Antibody Fv variants against a DUF2283 domain-containing protein

The binder covered a stretch of β-strands and adjoining loops on the target, a DUF2283 domain-containing protein. This surface was rich in acidic side chains, with tyrosines and aliphatic residues between them. Nothing was measured in a lab: all structures and outcomes were computed.

Target sequence: MKFEYDKTVDAGYIYVADDIAEGEAVKTIQLNDNIILDFDKNGKLLGIEILDASKVLNKNVLLQSE

Starting Fv: VH: QVQLVQSGAEVKKPGSSVKVSCKASGGNFSLLIISWVRQAPGQGLEWMGWILPISGRTNYAQKFQGRVIITADESSNTAYMELNSLKSEDTAVYYCAKPANFNGFNILRILRAPFDIWGQGTMVTVSS VL: DIVLTQTPLSLPVSLGDQASISCRSSQSLLDSDGNNLLHWYLQKPGQSPKLLIYKASKRASGVPDRFSGSGSGTDFTLKISRVEAEDLGVYFCSQTYNYTSITFGAGTKLELK

Binder residues are marked HC (heavy chain) or LC (light chain), and unmarked residues belong to the target. Numbering runs sequentially along each chain, without an antibody scheme. Each mutant was built on and compared with the baseline, the best design up to that point.

1. HC Phe105Tyr. This CDR-H3 phenylalanine lay against Ile36 and Glu49, and its backbone hydrogen-bonded to Asp38. With the change, the binder was predicted to hold the target about as firmly, and the baseline stayed. Tyrosine kept all these contacts, suggesting that the ring did the work and the hydroxyl added little.

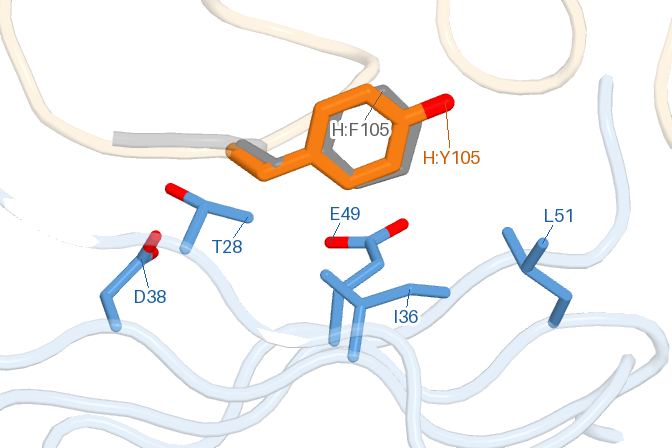
HC Phe105Tyr near Ile36, Asp38 and Glu49, with the old side chain in gray, the new one in orange and target residues in blue. In every panel, a dashed line is a polar contact in that particular model; the text counts only contacts that most of the models share.

2. HC Phe105Lys + HC Ile107Asn. The phenylalanine covered Ile36 and Glu49, while the isoleucine touched Val9 and Glu49. Modelled binding dropped sharply, and the mutant was discarded. It could not be placed on the target with confidence. Making both hydrophobic side chains polar probably undermined the core of the interface, though their separate effects could not be read here.

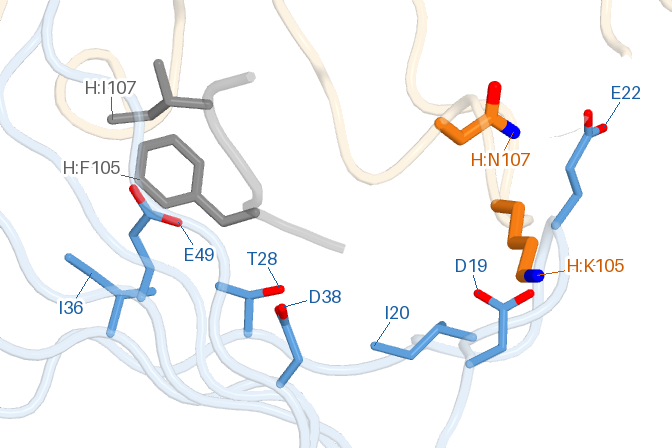
HC Phe105Lys + HC Ile107Asn laid onto the earlier pose, with Ile36, Asp38 and Glu49.

3. HC Phe102Met. The ring rested on Glu22, and the backbone formed a hydrogen bond with that of Gly23. The mutant was expected to bind about as strongly as the baseline and was not adopted. Methionine preserved both interactions, so an aromatic ring seemed unnecessary here.

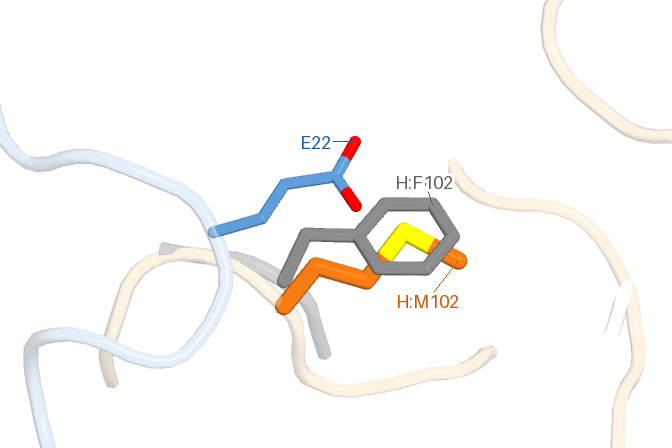
HC Phe102Met beside Glu22.

4. HC Asn103Tyr. The asparagine hydrogen-bonded to the backbone of Ile20. The predicted interface was more stable after the change, and this mutant became the baseline. Tyrosine gave up that bond and lay across Ala21 and Glu22. A broad ring covering this target loop was plausibly worth more than a polar contact for which water could compete.

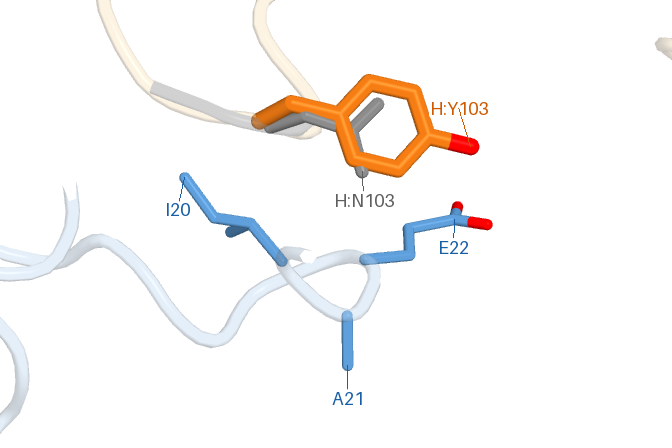
HC Asn103Tyr with Ile20, Ala21 and Glu22.

5. HC Tyr103Ile + LC Tyr54Pro. HC Tyr103 covered Ala21 and Glu22, and the framework residue LC Tyr54 both touched and hydrogen-bonded to Glu22. In predicted binding the advantage went to the baseline, which was retained. Isoleucine reached only Glu22, and proline made no lasting contact. Thinner coverage of the target loop could explain the loss, as could proline disturbing the framework.

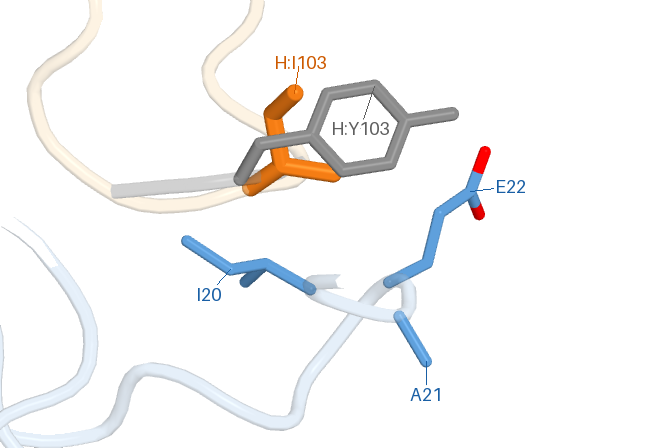
HC Tyr103Ile with Ile20, Ala21 and Glu22.

6. HC Phe102Tyr + HC Tyr103Arg. Both original rings touched Glu22, with HC Tyr103 also reaching Ala21. With these changes the modelled binder held the target less firmly, so neither was kept. HC Tyr102 reproduced the old contacts. HC Arg103 formed a salt bridge with Asp19, hydrogen-bonded to the Ile20 backbone and touched Glu22, but left Ala21. The new polar bonds may not have repaid the lost ring, although neither change was tested alone.

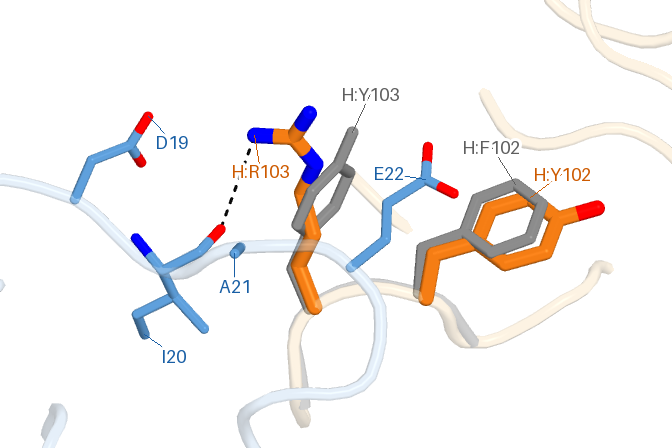
HC Phe102Tyr + HC Tyr103Arg with Asp19, Ile20, Ala21 and Glu22.

7. HC Phe102Leu. Phenylalanine again supplied the packing against Glu22 and the backbone bond to Gly23. Computed binding held roughly steady, and the baseline was unchanged. Leucine retained both contacts, as methionine had. The position appeared to need little beyond its backbone and a moderately large nonpolar side chain.

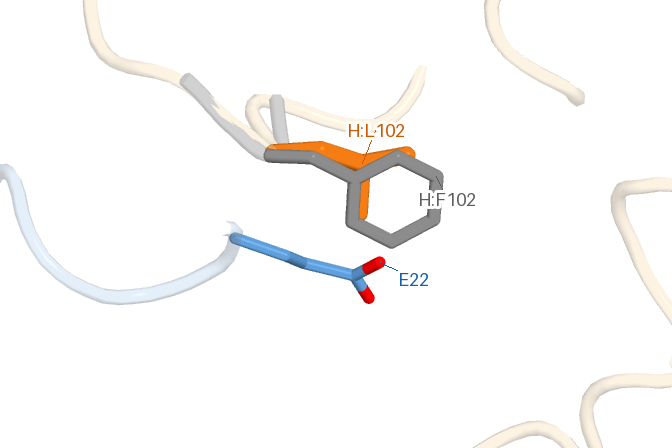
HC Phe102Leu beside Glu22.

8. HC Arg57His + HC Gly104Lys. The CDR-H2 arginine lay against Val9 and hydrogen-bonded to its backbone, while the glycine only grazed Ala25 and Asp38. The mutant was predicted to bind less strongly and was set aside. The binder shifted, bringing histidine to Leu51 and lysine to Glu24, and HC Phe102 lost its hold on Glu22 and Gly23. Either losing the Val9 anchor or fitting in a long lysine could have displaced it.

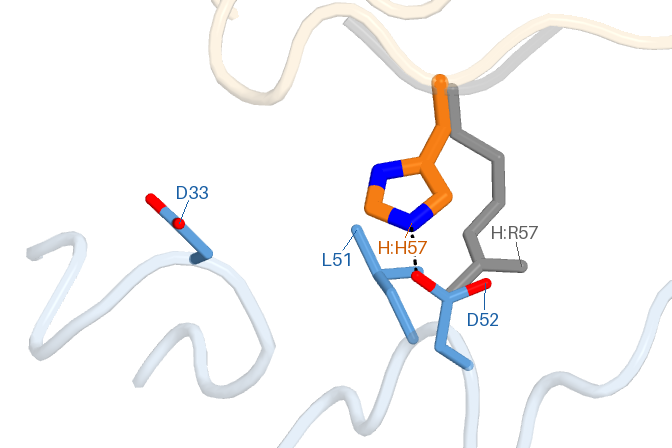
HC Arg57His with Asp33, Leu51 and Asp52, the old binder laid onto the new pose.

9. HC Gly104Phe. The glycine had only marginal contact with Ala25 and Asp38. The modelled interface was far less stable, and glycine stayed. The new ring met Ala25, but HC Ile107 lost Val9 and LC Tyr54 no longer packed against Glu22. The loop probably needed glycine's small size or its freedom to adopt unusual backbone angles.

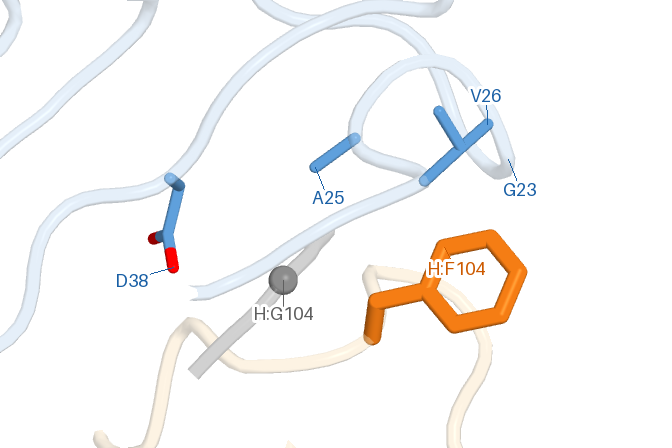
HC Gly104Phe with Gly23, Ala25, Val26 and Asp38.

10. HC Phe105Lys. The ring sat on Ile36 and Glu49, with its backbone bonded to Asp38. Predicted binding favored the baseline by a wide margin, and the change was rejected. Lysine lost all those contacts and touched Thr28 instead. Despite the nearby acids, the site seemed to want a flat hydrophobic surface, which phenylalanine and tyrosine both offered. This change could by itself have accounted for much of the loss in mutant 2.

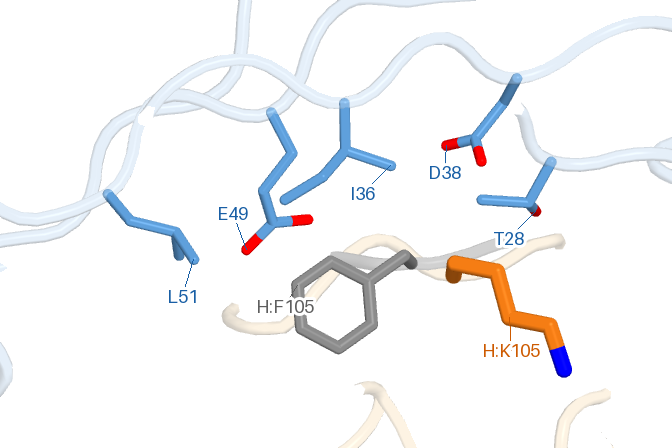
HC Phe105Lys with Thr28, Ile36, Asp38 and Glu49.

11. HC Pro99Gly + HC Asn106Trp. The proline had no stable contact with the target, whereas the asparagine touched Tyr13 and hydrogen-bonded to Tyr15. With this pair the binder was expected to hold the target much less firmly, and the baseline stood. Glycine made no lasting contact either, and tryptophan lay against both tyrosines without the hydrogen bond. Its bulk, the missing bond or a looser CDR-H3 base without proline could each have contributed.

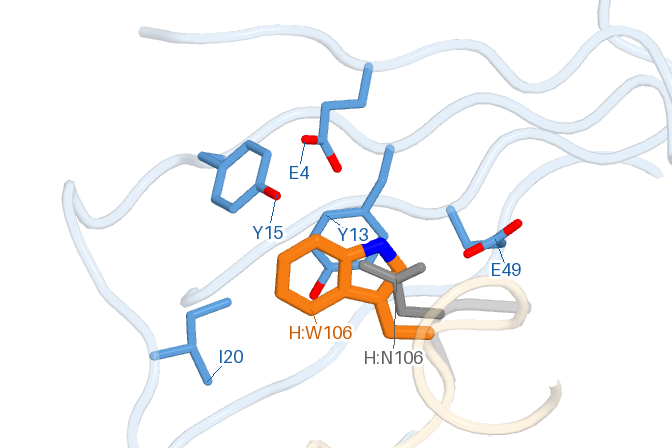
HC Asn106Trp with Tyr13, Tyr15 and Glu49.

12. HC Gly104Lys + HC Arg109Leu. The glycine sat at the fringe of Ala25 and Asp38. The arginine formed a salt bridge with Glu4 and a hydrogen bond with Tyr15, though it lay near the like-charged Lys2. Modelled binding fell steeply, and both changes were dropped. Lysine met Ala25 and Val26, leucine found no lasting partner, and HC Ile107 lost Val9 as in mutant 9. Both filling the glycine position and removing the arginine's polar bonds were plausible causes.

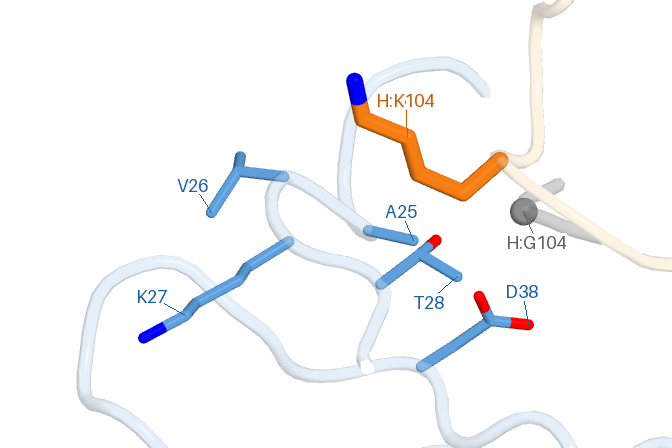
HC Gly104Lys with Ala25, Val26 and Asp38.

13. HC Leu108Arg. The leucine rested against Asp6. The mutant was predicted to bind more strongly and became the baseline. Arginine kept that contact and added a salt bridge with Glu4. Neighboring HC Arg109 switched from Glu4 to Asp19 and was no longer close to Lys2. The gain probably came from better charge pairing across this acidic patch.

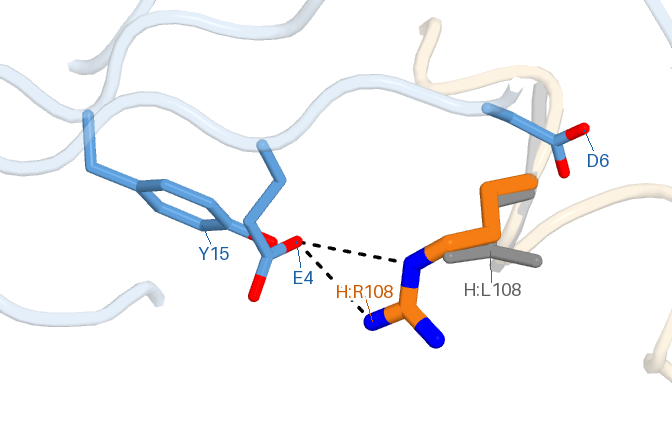
HC Leu108Arg with Glu4, Asp6 and Tyr15.

14. HC Leu31Phe + HC Phe102Leu. The CDR-H1 leucine scarcely reached Thr28 and Ile36, and HC Phe102 contacted Glu22 and Gly23. The computed interface was more stable, and both changes were carried forward. HC Phe31 packed against Thr28, Gln30 and Ile36, HC Leu102 kept the old contacts, and HC Arg108 gained a salt bridge with Asp6. Since HC Phe102Leu had been about neutral on an earlier baseline, the larger ring in CDR-H1 was the likelier source of the gain, though it was never tested alone.

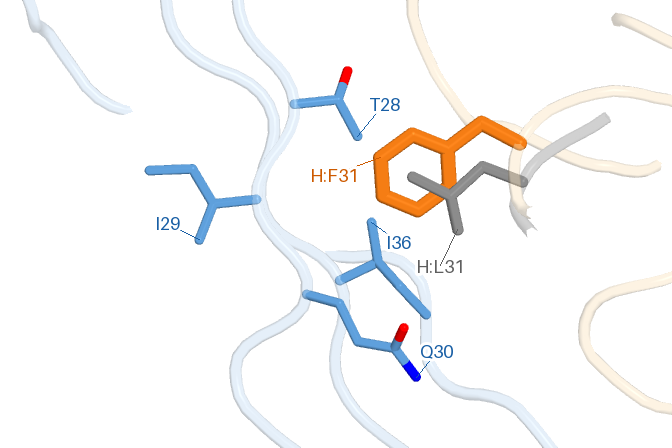
HC Leu31Phe with Thr28, Gln30 and Ile36.

15. HC Gly104Ala + HC Asn106Gly. The glycine brushed Ala25 and Asp38, and the asparagine engaged Tyr13 and Tyr15. Predicted binding went heavily in favor of the baseline, which was kept. No reliable pose emerged, so there were no new contacts to interpret. Even alanine may have strained the loop, but losing the asparagine's hold on the tyrosines was also a possible cause.

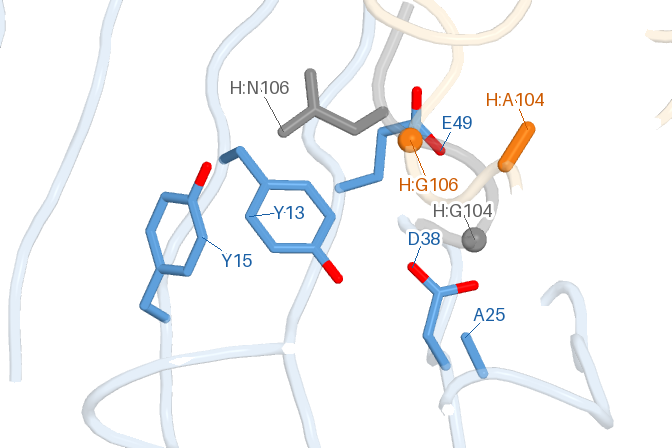
HC Gly104Ala + HC Asn106Gly with Tyr13, Tyr15, Ala25 and Asp38.

The best design overall was mutant 14, carrying HC Leu31Phe + HC Phe102Leu + HC Asn103Tyr + HC Leu108Arg. It was predicted to bind far better than the starting Fv, and its interface was modelled with confidence.

Final Fv: VH: QVQLVQSGAEVKKPGSSVKVSCKASGGNFSFLIISWVRQAPGQGLEWMGWILPISGRTNYAQKFQGRVIITADESSNTAYMELNSLKSEDTAVYYCAKPANLYGFNIRRILRAPFDIWGQGTMVTVSS VL: DIVLTQTPLSLPVSLGDQASISCRSSQSLLDSDGNNLLHWYLQKPGQSPKLLIYKASKRASGVPDRFSGSGSGTDFTLKISRVEAEDLGVYFCSQTYNYTSITFGAGTKLELK

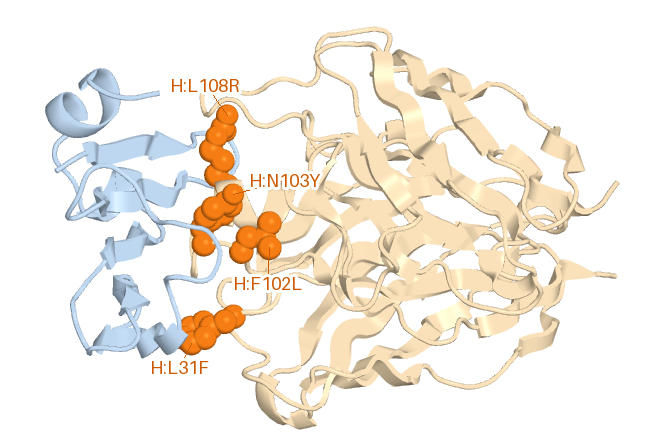
The final complex, with the target in pale blue, the binder in pale orange and side chains that differ from the start as orange spheres.

The predictions favored an interface led by CDR-H3, with aromatic rings at HC 105 over Ile36 and Glu49, at HC 103 over Ala21 and Glu22, and probably at HC 31 over Thr28, Gln30 and Ile36. HC 102 accepted phenylalanine, methionine or leucine, each preserving the backbone bond to Gly23. Arginine was favored at HC 108, beside Glu4 and Asp6. The final model also retained HC Arg57 and HC Ile107 on Val9, HC Asn106 on Tyr13 and Tyr15, HC Arg109 on Asp19 and LC Tyr54 on Glu22. These were changed only in pairs, so their individual importance remained uncertain.

The predictions argued against replacing HC Gly104, since every mutant that did so fared worse, and against lysine at HC 105. On this acidic target, added positive charge was favored where it paired with acids and kept the existing packing, and disfavored in the mutants where it replaced a well-seated ring.